# Design review of a minibinder against the toxin HicA

The target is the toxin HicA from Acidobacteriota.

Target sequence: MVPARELIRFLLRHGYRKVRQAGSHLILEHPTRKPLVIPVHAGDLPKGLFLKILKDADFTLEDFRRD

Starting binder: MSKLEKFLEFSERLMAKARELGKIDVPFLKAIADLAKERGEKSLKDMFSLAKQVIETAEGMHGVSHSEVLKDLEEAKKEILQ

All structures and changes in binding described here come from computation, not from measurement.

1. Q to L at position 53, in the binder's third helix, sharply reduces predicted binding. Q53 hydrogen bonds to the backbone of target P35 and V37 and rests against L36 and V37. Leucine cannot form those bonds, which may be why the variant has no reliable docked position. The starting design remains the baseline.

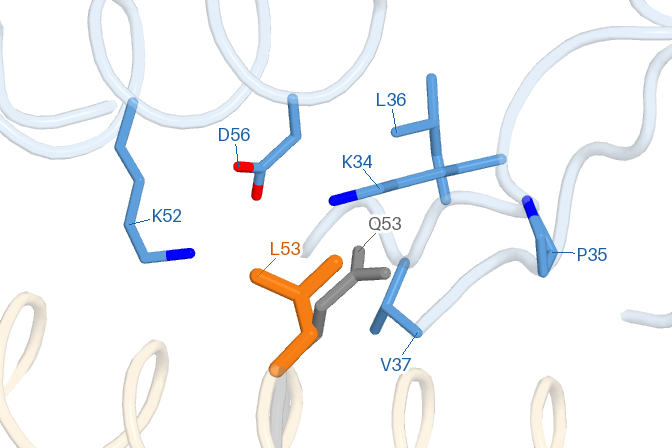
Q to L at position 53, with the old side chain in gray, the new one in orange and target residues, including P35, L36 and V37, in blue. Dashes in these pictures mark polar contacts in a single prediction; the description keeps to bonds found in a majority of the models.

2. With D to Q at position 25, in a binder loop, computed binding goes down. D25 sits against target G23 and H25 and hydrogen bonds to S24 and H25, whereas glutamine only grazes H25. The longer, neutral side chain seems a poor fit for this turn of the target.

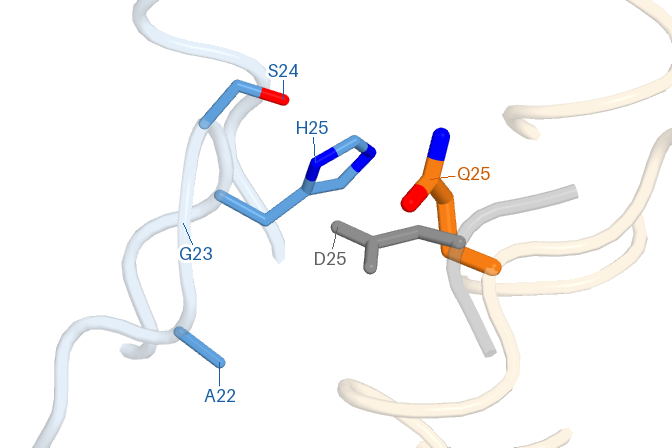
D to Q at position 25, with target G23, S24 and H25.

3. R to I at position 39, in the second helix, is predicted to be strongly deleterious. R39 forms a salt bridge with target E29, which isoleucine cannot replace, and the binder can no longer be placed with confidence. The charge pair probably helps anchor this helix.

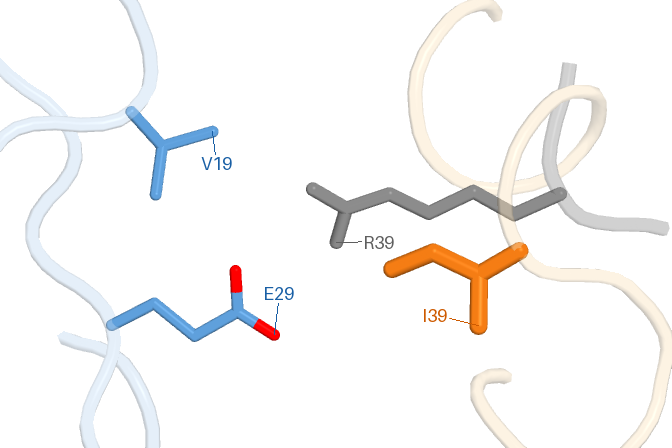
R to I at position 39, with target V19 and E29.

4. L to I at position 35, in the second helix, greatly improves predicted binding. Both side chains lie against target R20. Elsewhere, binder V54 gains contact with target V37, and binder D25 loses a hydrogen bond to target S24. These small shifts do not explain so large a gain. The variant becomes the baseline.

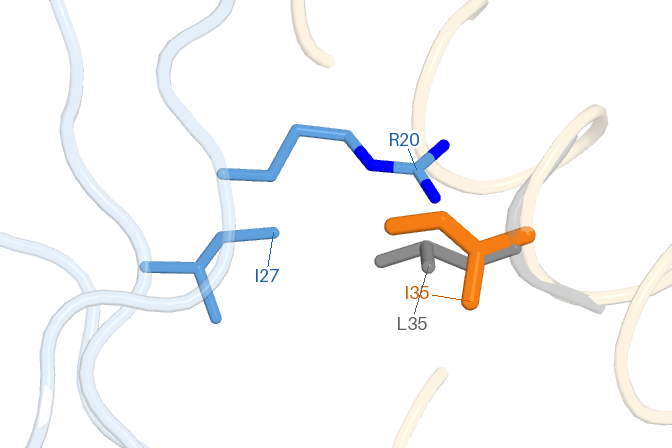
L to I at position 35, with target R20 and I27.

5. After L to W at position 50, in the third helix, computed binding drops steeply. L50 nestles among target I27, P35, L36 and V37. Tryptophan keeps only I27 and V37, and binder D46 ends up near the like-charged target E29. The ring appears too bulky for this hydrophobic patch.

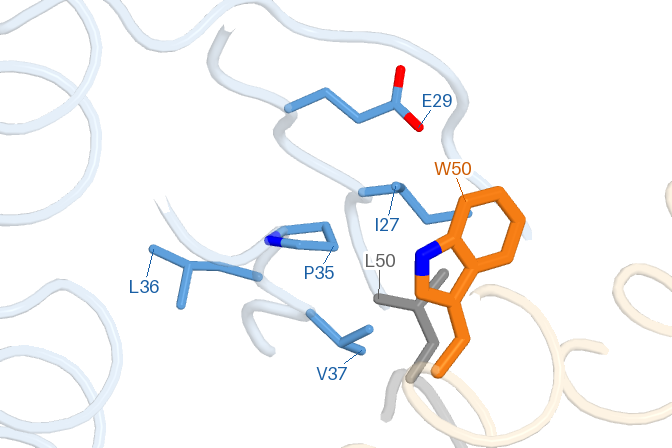
L to W at position 50, with target I27, P35, L36 and V37.

6. V to Y at position 54, one helical turn along, greatly reduces predicted binding. Valine touches target H25 and V37, but tyrosine retains only H25. Binder D25, F28 and L50 also lose contact with target G23, A22 and V37, respectively, suggesting that the larger residue pushes its neighbours off the surface.

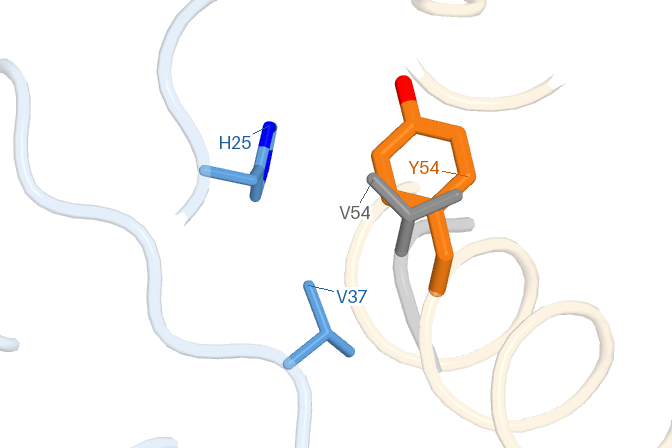
V to Y at position 54, with target H25 and V37.

7. I to D at position 35 is predicted to be highly deleterious. Aspartate might seem a natural partner for target R20, against which I35 rests, yet no dependable bound arrangement emerges. The position probably needs nonpolar bulk against the arginine more than an opposite charge.

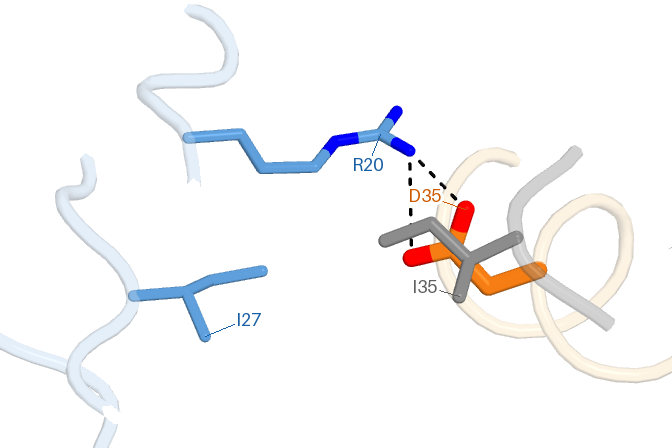
I to D at position 35, with target R20 and I27.

8. With G to F at position 60, in the third helix, computed binding goes up. Glycine only brushes target P46, while phenylalanine reaches G48, L49 and K52 on a target helix. Burying this additional surface likely accounts for the gain, and F60 joins I35 in the baseline.

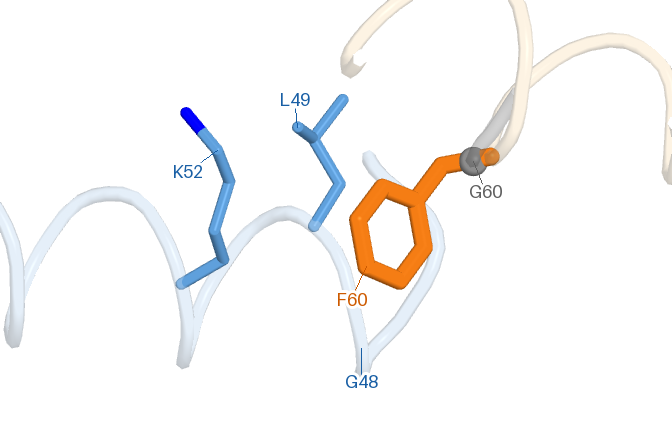
G to F at position 60, with target G48, L49 and K52.

9. F to A at position 28 and I to L at position 35, both in the second helix, leave predicted binding essentially unchanged. F28 covers target A22, H25, I27 and V37, and alanine keeps only H25. Meanwhile, L35 spreads over target V19, R20 and I27, binder P27 meets target G23, and binder D25 regains its bond to target S24. Gains and losses may cancel, and neither mutation is kept.

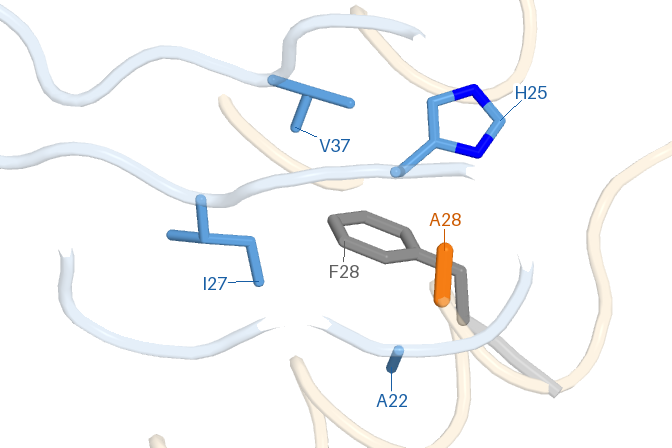
F to A at position 28, with target A22, H25, I27 and V37.

10. E to Q at position 56, in the third helix, is predicted to be neutral. E56 forms a salt bridge with target K52 but also lies near the negative target D56. Glutamine hydrogen bonds to K52 instead, plausibly giving up attraction and repulsion in similar measure. The baseline keeps E56.

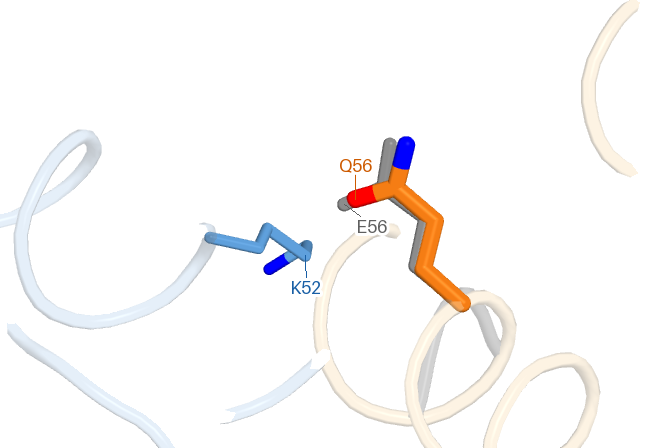
E to Q at position 56, with target K52.

11. T to F at position 57, in the third helix, reduces predicted binding. Phenylalanine keeps threonine's contacts with target P39 and L49 and adds H25. However, binder F60 shifts from target K52 toward P46, and binder M61 loses target L49, so the added ring may crowd its neighbours.

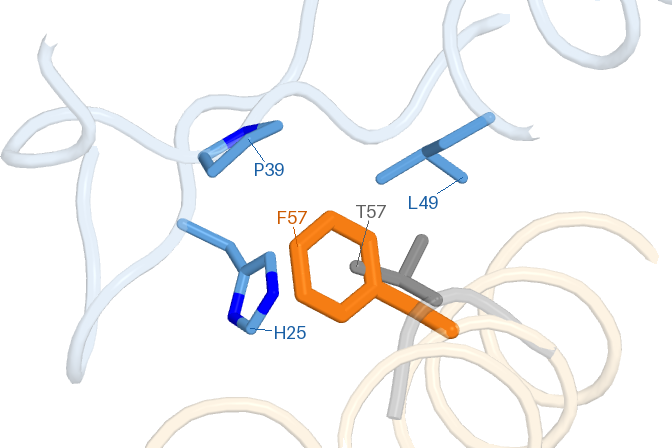
T to F at position 57, with target H25, P39 and L49.

12. L to D at position 50 sends computed binding far down. Of the target patch that leucine covers, aspartate touches only V37, and binder V54 and T57 lose contacts too. A charge is probably costly to bury here. Together with the tryptophan result, this suggests that both size and hydrophobicity matter.

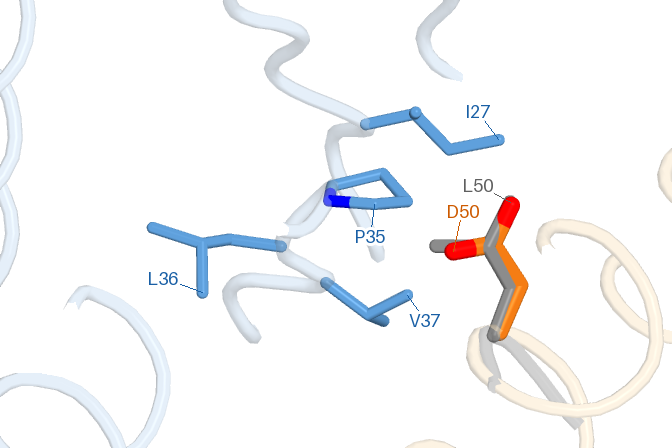
L to D at position 50, with target I27, P35, L36 and V37.

13. D to E at position 25 is predicted to be severely deleterious. Glutamate still touches target H25 but loses the contact with G23 and the hydrogen bonds to H25 and the S24 backbone. Binder T57 and M61 also part from target L49. Since the charge is conserved, extra length is the likely problem, as with glutamine.

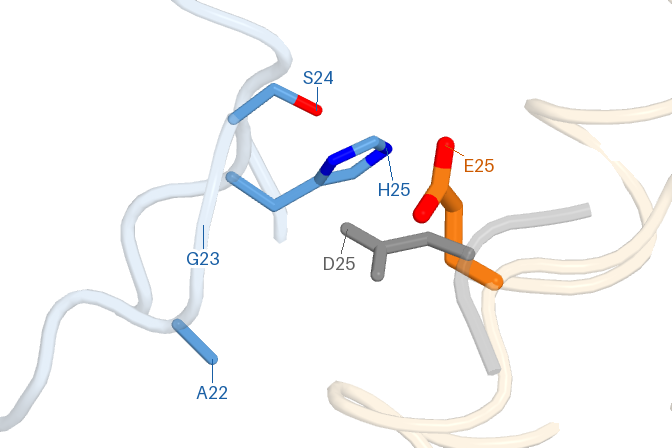
D to E at position 25, with target G23, S24 and H25.

14. With I to L at position 35 and F to N at position 60, predicted binding is greatly reduced. L35 still leans on target R20, while asparagine keeps target L49 but gives up G48 and K52. Each mutation removes an earlier favorable residue, so the loss cannot be assigned to either alone.

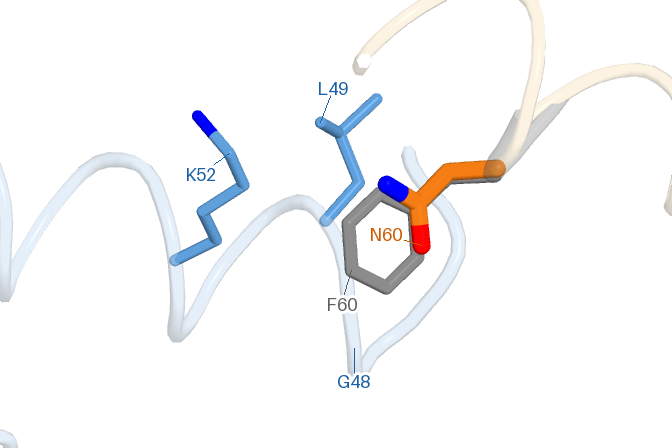
F to N at position 60, with target G48, L49 and K52.

15. F to M at position 28 with T to S at position 57 is predicted to be beneficial. Methionine keeps target A22, H25 and I27 and exchanges V37 for L26. Serine leaves target P39 and L49 and hydrogen bonds to H25, while binder D25 adds bonds to target S24 and the H25 backbone. This richer polar network may underlie the gain, though neither mutation is tested alone. Both enter the baseline.

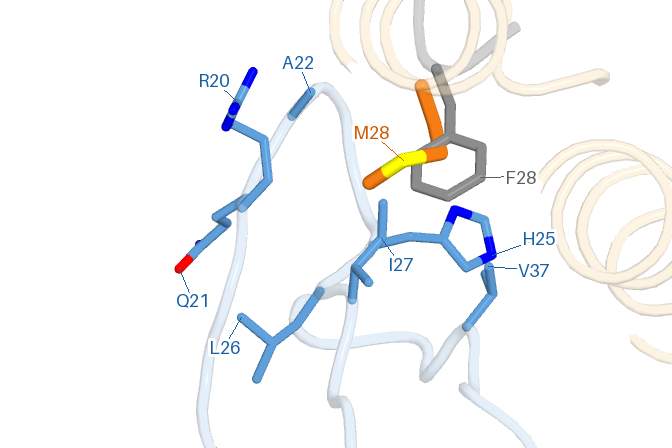
F to M at position 28, with target A22, H25, L26, I27 and V37.

16. I to Y at position 32 and E to D at position 38, both in the second helix, bring computed binding sharply down. Tyrosine settles against target I27, which isoleucine scarcely reaches, but the shorter aspartate loses the salt bridge to target R20. Binder L50 also loses target V37. Crowding, the broken charge pair or both could be responsible.

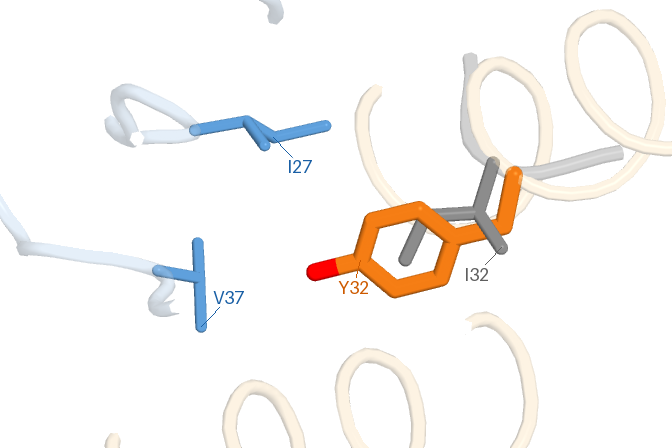
I to Y at position 32, with target I27 and V37.

17. After D to E at position 46 and E to L at position 56, both in the third helix, predicted binding is about unchanged. E46 still touches target P35 but approaches the like-charged E29. L56 stays against target K52, shedding both the salt bridge and the unfavorable charge near target D56. Neither mutation is carried forward.

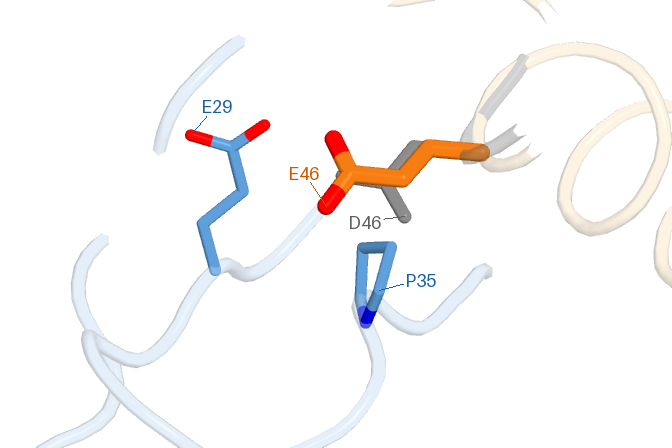
D to E at position 46, with target E29 and P35.

The best design is variant 15, which carries M28, I35, S57 and F60. Its predicted binding is greatly improved over the start, and its interface is modelled with confidence.

Final binder: MSKLEKFLEFSERLMAKARELGKIDVPMLKAIADIAKERGEKSLKDMFSLAKQVIESAEFMHGVSHSEVLKDLEEAKKEILQ

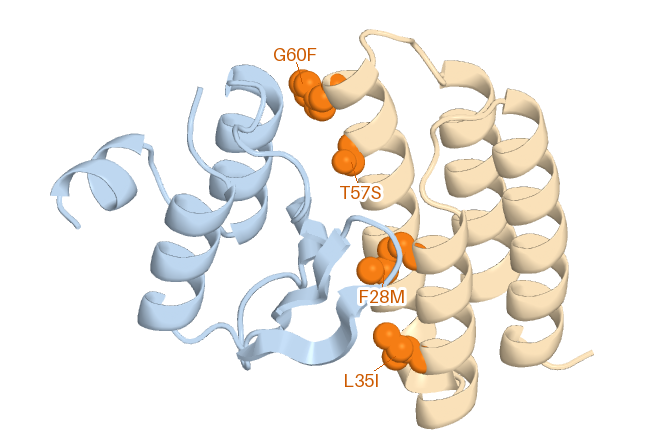
The final complex, with the target in pale blue, the binder in pale orange and side chains that differ from the start as orange spheres.

The predictions favor a binder that combines precise polar anchors with closely fitted hydrophobic packing. The anchors are a short aspartate at position 25 for target S24 and H25, glutamine at 53 for the backbone of target P35 and V37, and arginine at 39 for target E29. Glutamate at 38, facing target R20, may be another. For packing, they favor leucine at 50 on the patch around target I27 and V37, isoleucine at 35 against target R20, and phenylalanine at 60 over target G48, L49 and K52. Methionine at 28 and serine at 57 are favored as a pair around target H25, while position 56 tolerates losing its charge. They disfavor longer side chains at 25, aspartate at 35 or 50, nonpolar replacements at 39 or 53, and large aromatic rings at 50, 54 or 57.